The target was the hydrolase RBBP9: MTQFVIVPGNGGGDVESSNWYAWARDKLKELPGVEVTLTNMPDPVLARKSVWVPFMHEKLHCSENTVIIGHSSGAEAAMRYTEKYKVKGIILVSACFTDLGSETEKVSGYYDDPWLWEEIKSNTDFIIQFGSEDDPFISFKSEQCVVAENLQSDFRKFSDRGHFMSSTFPELINTIKDLNNI

The starting binder was a nanobody (VHH) of 126 residues: EVQLVESGGGLVQPGGSLRLSCAASGFTFSNSYIIHWVRRAPGKGEELVARIYPPTGYTYYADSVKGRFTISADISKNTAYLQMNSLRVEDTAVYYCARSDRGGFFYGPGIYADHWGQGTLVTVSS

Structure prediction before any mutation:
């Protein structure tokens, strides 16, 4: 049994009507032996590490059988979770590793400590990363590529997906279907 | 002091057009701020209408207004605009301009925005 946990970007919107999240959950549920978790996160505006990482562990029941799909702030949450806990895999969408000069990101806690890239890699069986060159918020070269270099992720690159806020995301589903042991 | 001042509201017939302005002071649009237009219809909660990230010109629209409304920003005038075309009775609301940093682009309009304007009333009625 593989659990997929979709961790949204911050913003406080209902995950059922935001971006591709509910669409992806529904597609993943068609796979045999899969459980999918998609729920509104606590502290949705600040998305603080001190709230989201414990919530993922204690309330969403992330475990070594979990694939975490993290979008934007959810990607940083996935990475910080995986510093501490073993998971089956992580899939990062629009990831960054700095606070981007943003007041909200500065107070979130995700960037207060050095990233433990080797711990992340040792705690997961695979790392897939989706990024787009035209992301208007997160620099492709100075953020997304740096994350990919440090994690040696399977980096799936696009030129026209912006911040991945469309209502569907077929490439995510196709990539997951190609994974072994799912 | 950060201020956002909306203008351009008024009475318009269905199918008509209005252009709202949001003049900002106390910060510049060249910084990492997102400008939102949010509306509140009588007896209803807040509804995001549109967002713009002025440094790159990135925009987002609620489905209810796509194709009819256009958000824009003039960095040199430190002013954002909402061009509202093909107005409908259900567009009747007080329209607010609001600010958040780019880390809050996904926020619902009432959750994070650190500054709000006073609002400008738009009435669409025959």
């Amino acid at each position: 049994m593989t659990q997929f946990v979709i961790v949204p970007g911050n913003g406080g919107g209902d995950v059922e009507s935001s971006n591709w999240y509910a669409w992806a959950r529904d597609k993943l549920k068609e796979l045999p032996g899969v459980e999918v978790t998609l729920t509104n996160m606590p502290d949705p505006v600040l998305a603080r590490k001190s709230v989201w990482v414990p919530f993922m562990h204690e309330k969403l029941h992330c475990s070594e059988n979990t694939v975490i799909i993290g979008h934007s702030s959810g990607a940083e949450a996935a990475m910080r979770y995986t510093e501490k806990y073993k998971v089956k895999g992580i899939i990062l969408v629009s990831a960054c590793f700095t606070d981007l000069g943003s007041e909200t990101e500065k107070v979130s806690g995700y960037y207060d400590d050095p990233w433990l890239w080797e711990e992340i890699k040792s705690n997961t069986d695979f790392i897939i990363q989706f990024g787009s060159e035209d992301d208007p918020f997160i620099s492709f070269k100075s953020e997304q590529c740096v994350v990919a270099e440090n994690l040696q992720s399977d980096f799936r690159k696009f030129s026209d997906r912006g911040h991945f806020m469309s209502s569907t995301f077929p490439e995510l589903i196709n990539t997951i279907k190609d994974l072994n042991n799912i | 002091e950060v201020q956002l001042v909306e203008s351009g509201g008024g009475l318009v017939q269905p199918g008509g057009s209005l252009r709202l302005s949001c003049a900002a002071s106390g910060f510049t649009f060249s910084n990492s701020y997102i400008i939102h237009w949010v509306r509140r219809a009588p007896g209803k909660g807040e509804e995001l209408v549109a967002r713009i990230y002025p440094p790159t010109g990135y925009t987002y629209y609620a489905d209810s207004v796509k194709g009819r409304f256009t958000i824009s920003a003039d960095i040199s005038k430190n002013t954002a605009y909402l061009q509202m075309n093909s107005l409908r009775v259900e567009d009747t609301a007080v329209y607010y301009c609001a600010r958040s940093d780019r880390g809050g682009f996904f926020y619902g309009p009432g959750i994070y925005a650190d500054h709000w304007g006073q609002g400008t009333l738009v009435t669409v009625s025959s």

Residues are numbered sequentially along each chain, not by an antibody scheme, and belong to the binder unless marked as the target's. The site consisted mostly of target loops, including N10–G12, P44–V45, L100, S102, P136–F137, H163 and M165, with S73 and E103–E105 supplied by helices. The nanobody initially rested its CDR2 loop against target P136, F137 and M165 and spread CDR3 across the site. All structures and effects on binding described here came from computational prediction, not from experiments.

The first mutant, Y107→F, removed the hydroxyl from a CDR3 tyrosine that lay against target G11. Predicted binding was about the same, so the starting design remained the baseline. The phenylalanine contacted target M165 instead, suggesting that the hydroxyl added little in this setting.

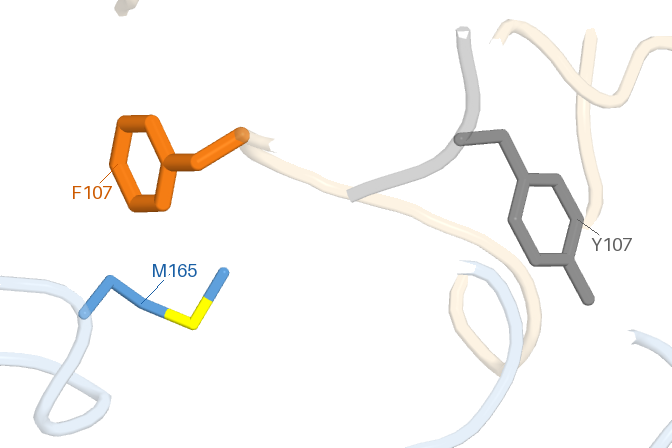
Y107→F is shown with target M165, with the old side chain in gray, the new one in orange and the target in blue. Only one of the repeated predictions is pictured each time, with dashes for its possible hydrogen bonds; the text follows the consensus of the predictions, so the two can differ.

P109→D replaced a CDR3 proline that had no consistent contact with the target. This mutant underperformed in silico and was dropped. It could not be placed reliably on the target, so contacts offered no explanation, though the rigid proline may have helped shape the loop.

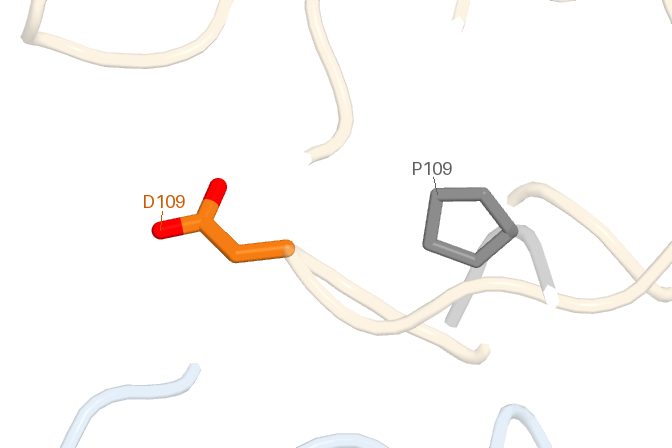
P109→D is shown with no target residue near enough to draw.

R102→I changed a CDR3 arginine that hydrogen-bonded to the backbone of target L100 and leaned on target L100 and F137. The substitution was predicted to strengthen binding greatly and entered the baseline. Isoleucine kept only the contact with target F137. Elsewhere, T56 gained packing and a hydrogen bond to the backbone of target P136, while F106 left target M165. A compact hydrophobic side chain probably suited the aromatic ring of target F137 better than a long, charged one.

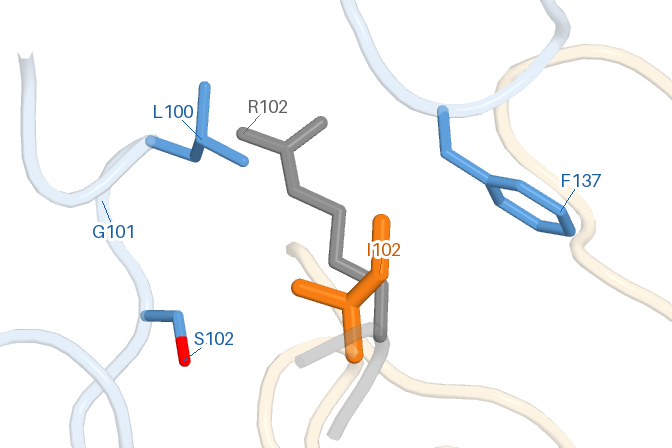
R102→I is shown with target L100, G101, S102 and F137.

The next mutant combined I34→V in CDR1 with G103→Y, F105→W and Y107→G in CDR3. I34 had no steady partner on the target, the G103 backbone hydrogen-bonded to target N10, and F105 rested on target F137. In this baseline, Y107 hydrogen-bonded to target S72 and H163 and packed against target H163 and M165.

The combination far outperformed the baseline in silico, and all four substitutions were kept. In a shifted pose, Y103 lay against target N10, T104 and E105 and hydrogen-bonded to that glutamate. W105 stayed on target F137, G107 formed a backbone-to-backbone hydrogen bond with target G11, and V34 remained out of contact. F106 regained target M165, I111 reached target V45, and Y112 bonded to the backbone of target P44, although Y58 and D101 lost some packing. Adding a ring at 103 while removing one at 107 may have let CDR3 settle more closely, but no single substitution could be credited.

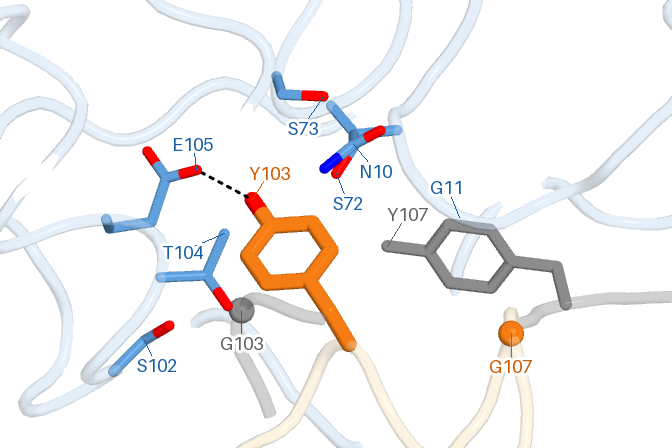
G103→Y and Y107→G are shown with target N10, G11, S72, S73, T104 and E105.

S32→T, Y33→I, T56→R and Y103→F were then made together. In CDR1, S32 hydrogen-bonded to the backbone of target L100, and Y33 to target E103. T56 bonded to the backbone of target P136, and Y103 to target E105. Binding was predicted to weaken sharply, and the baseline stood. No reliable pose emerged. Disturbing so many hydrogen-bonding side chains at once was a plausible cause.

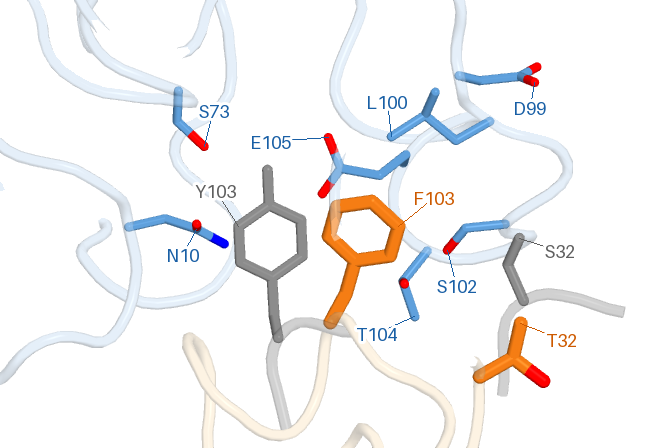
Y103→F and S32→T are shown with target N10, S73, L100, T104 and E105.

Another mutant carried T28→S, I102→F, Y103→F and F106→R. T28 in CDR1 made no regular target contact, I102 touched target F137, and Y103 sat against target N10, T104 and E105. F106 nestled among target G11, F137, H163 and M165. The mutant underperformed by a wide margin in silico and was discarded. Its placement was uncertain. Arginine may have been a poor match for the largely nonpolar surroundings of 106, but the other substitutions could also have contributed.

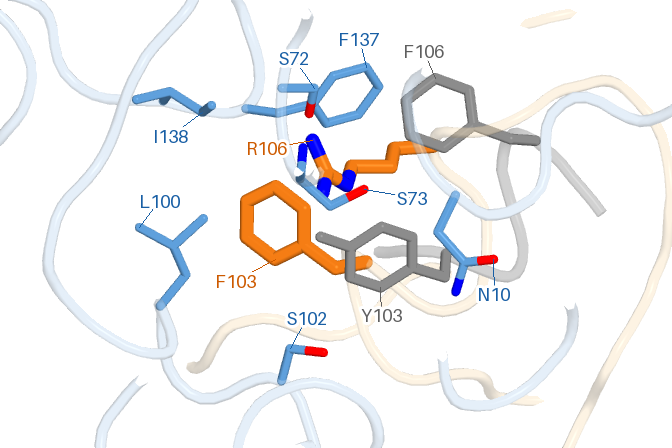
F106→R and Y103→F are shown with target N10, S72, S73, L100, F137 and I138.

G57→D altered a CDR2 glycine with no stable target contact. It was predicted to strengthen binding, and this mutant became the baseline. The aspartate had no steady partner either, so direct contacts did not explain the gain. It may have restrained the loop between T56 and Y58, which both touched the target.

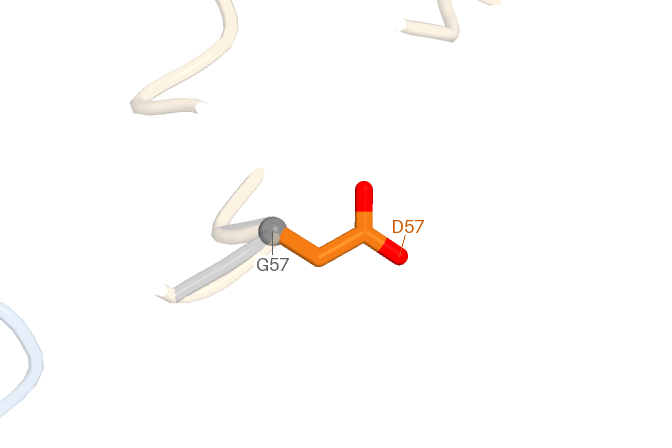
G57→D is shown with no target residue within drawing range.

The following mutant joined two reversions, D57→G and G107→Y, to Y103→F and F106→D. D57 lay clear of the target, G107 bonded to the backbone of target G11, Y103 now hydrogen-bonded to target S73 as well as E105, and F106 touched target G11, F137, H163 and M165. Computed binding was much weaker, so none of these substitutions was retained.

The pose moved, with G57 still out of contact. F103 packed against target N10, L100, E105 and I138 without the hydrogen bonds, D106 only grazed target G12 and N19, and Y107 met target M165. D101 lost its bond to target S102 and approached the like-charged target E105. Lost aromatic packing and charge repulsion probably both played a part.

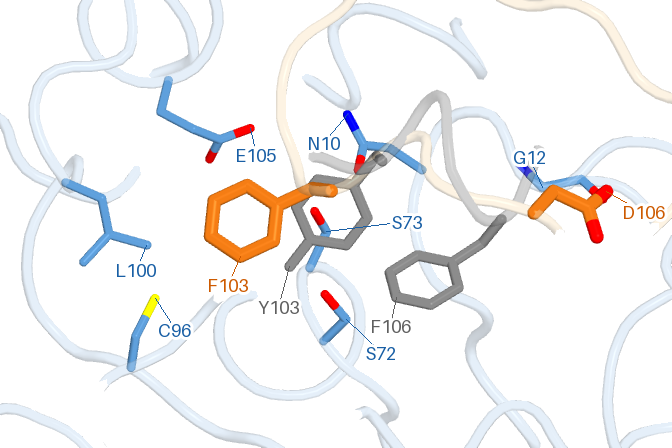
Y103→F and F106→D are shown with target N10, G12, S72, S73, L100 and E105.

S32→N, Y53→R, Y58→A and Y103→V spanned all three CDRs. S32 bonded to the backbone of target L100, Y53 and Y58 both covered target P136 and F137, and Y103 engaged target N10, S73, T104 and E105. In silico, the mutant underperformed severely and was set aside. It had no dependable pose, possibly because aromatic surface had been stripped from both CDR2 and CDR3.

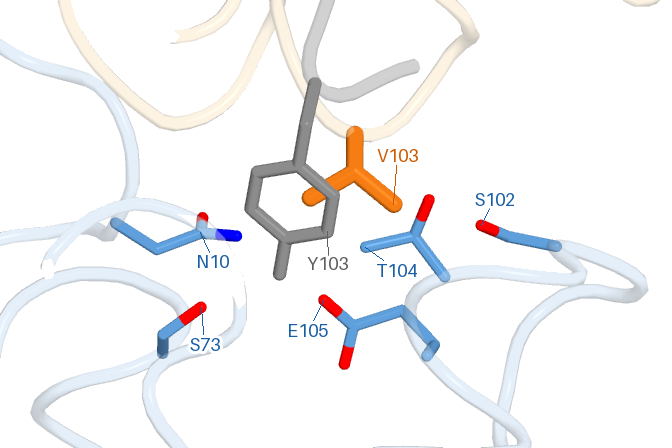
Y103→V is shown with target N10, S73, S102, T104 and E105.

Y53→G, made alone, removed a CDR2 side chain that lay on target P136 and F137. A large weakening of binding was predicted, and Y53 stayed. The complex could not be modelled with confidence. Aromatic rings pack well against proline and phenylalanine, so losing that packing was a likely cause, perhaps compounded by glycine's flexibility.

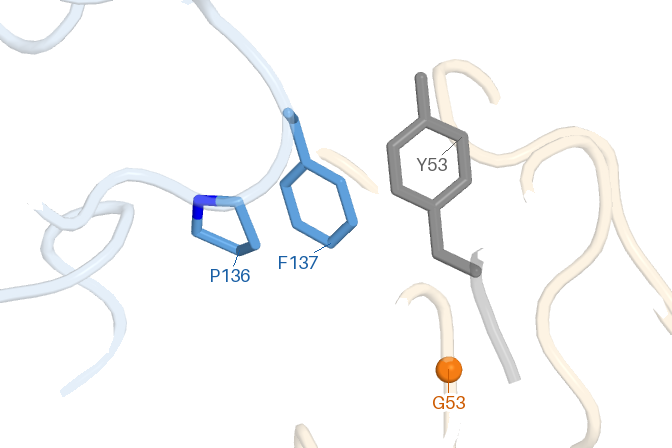
Y53→G is shown with target P136 and F137.

Y33→K replaced a CDR1 tyrosine that, in this baseline, only brushed target E103. The mutant greatly underperformed in silico and was not kept. The lysine did form a salt bridge with target E103, but D101 lost its packing on target S102, Y103 its bond to target S73, and I111 its contact with target V45. The tyrosine may have supported CDR3 in a way that a new charge pair could not repay.

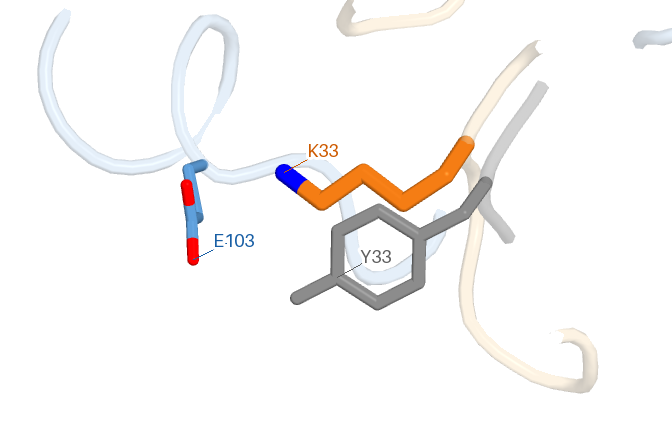
Y33→K is shown with target E103.

Y58→M exchanged a CDR2 ring resting on target P136 and F137 for a flexible hydrophobic chain. This was predicted to weaken binding substantially, leaving the baseline unchanged. No trustworthy pose was found, but the result suggested that hydrophobicity alone was insufficient here.

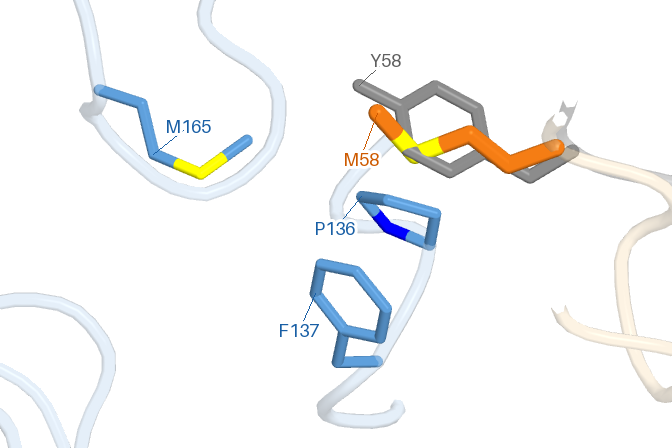
Y58→M is shown with target P136, F137 and M165.

Y58→W enlarged the same ring beside target P136 and F137. It also underperformed heavily in silico, and the tyrosine was retained. Tryptophan kept those contacts and added target M165, but the pose shifted, and Y103 gained target L100 while losing target S73 and T104. Together with the methionine result, this implied that the position favored tyrosine's particular size and shape.

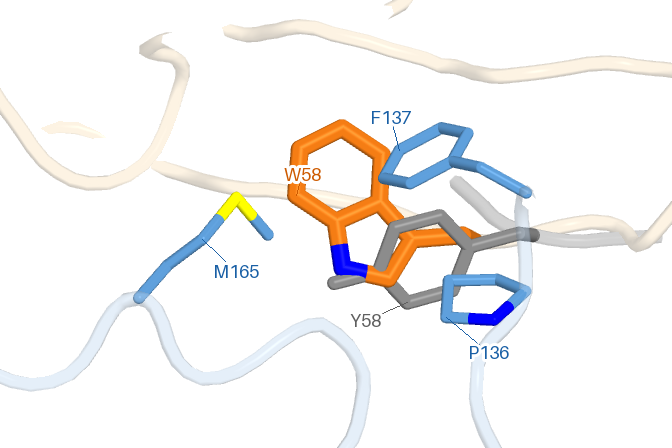
Y58→W is shown with target P136, F137 and M165.

Y112→M changed a CDR3 tyrosine that packed against target G11 and V45 and hydrogen-bonded to target N10 and the backbone of target P44 and V45. Modelled binding weakened greatly, so Y112 remained. Methionine only skimmed target G11 and V45, and the losses spread: D101 stopped packing on target S102, Y103 lost target S73, and F106 lost target G11. The tyrosine probably anchored the loop by combining packing with hydrogen bonding.

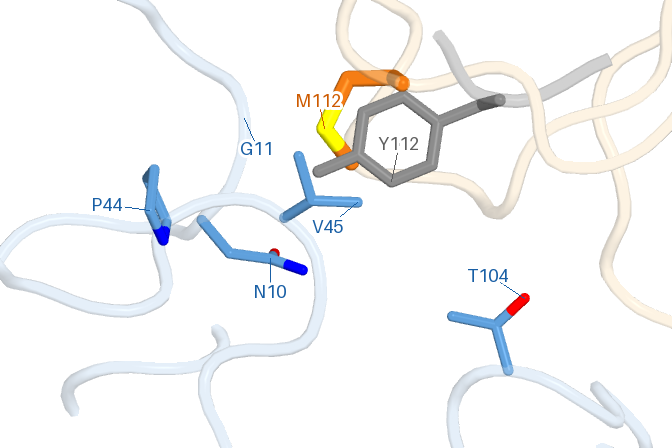
Y112→M is shown with target N10, G11, P44, V45 and T104.

Y103→F, F106→M, G107→P and I111→V all fell within CDR3. Y103 bonded to target S73 and E105, F106 sat among target G11, F137, H163 and M165, G107 bonded to target G11, and I111 touched target V45. The mutant markedly underperformed in silico and was rejected. In an altered pose, F103 contacted target N10, S72 and E105, M106 touched only target G12, and P107 and V111 had no steady partners. D101 lost hydrogen bonds and again neared target E105. Phenylalanine lacks the hydroxyl and proline the backbone NH, which could explain some of the loss, although neither effect was isolated.

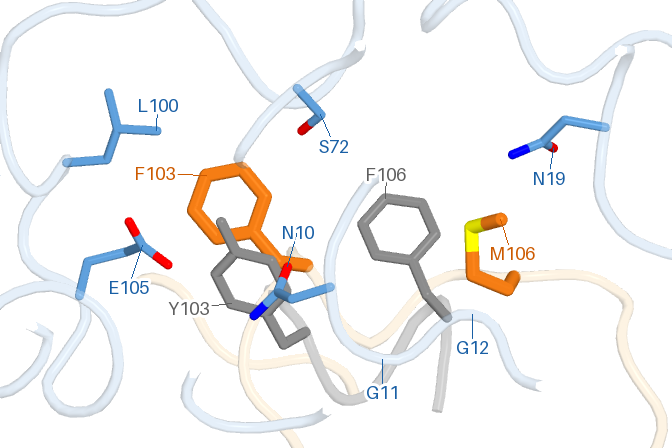
Y103→F and F106→M are shown with target N10, G11, G12, S72 and E105.

The best design overall carried I34→V, G57→D, R102→I, G103→Y, F105→W and Y107→G. It far outperformed the start in silico, and its interface was predicted with confidence.

Its sequence was: EVQLVESGGGLVQPGGSLRLSCAASGFTFSNSYVIHWVRRAPGKGEELVARIYPPTDYTYYADSVKGRFTISADISKNTAYLQMNSLRVEDTAVYYCARSDIYGWFGGPGIYADHWGQGTLVTVSS

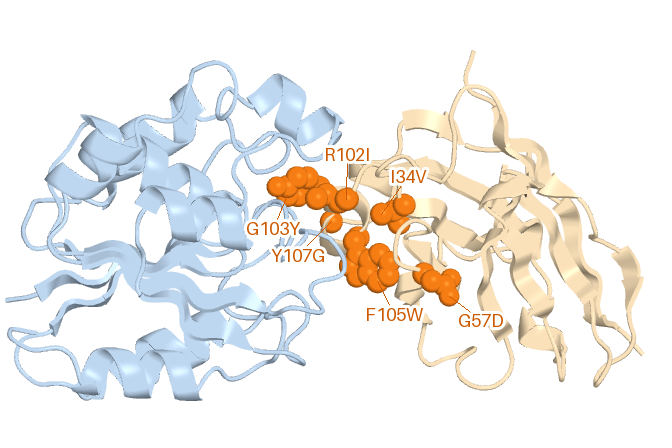
The final complex is shown with the target in pale blue, the binder in pale orange and the side chains that differ from the start as orange spheres.

The predictions favored a binder that covered target P136 and F137 with tyrosines at 53 and 58, supported by T56, a compact hydrophobic residue at 102 and an aromatic at 105. They also favored tyrosine at 112, against target N10, G11, P44 and V45. Evidence from combined substitutions, which was less direct, pointed to tyrosine at 103 for bonding to target S73 and E105, phenylalanine at 106 beside target H163 and M165, and glycine at 107 against target G11. S32 and D101 supplied further hydrogen bonds, while Y33 and D57 were preferred despite little or no direct contact.

The predictions disfavored removing the CDR2 rings, enlarging the one at 58, replacing Y112 with methionine or P109 with aspartate, and combinations that put a charge at 106. A new contact, even a salt bridge, was not favored when it came with a loosening of CDR3's existing hold on the target.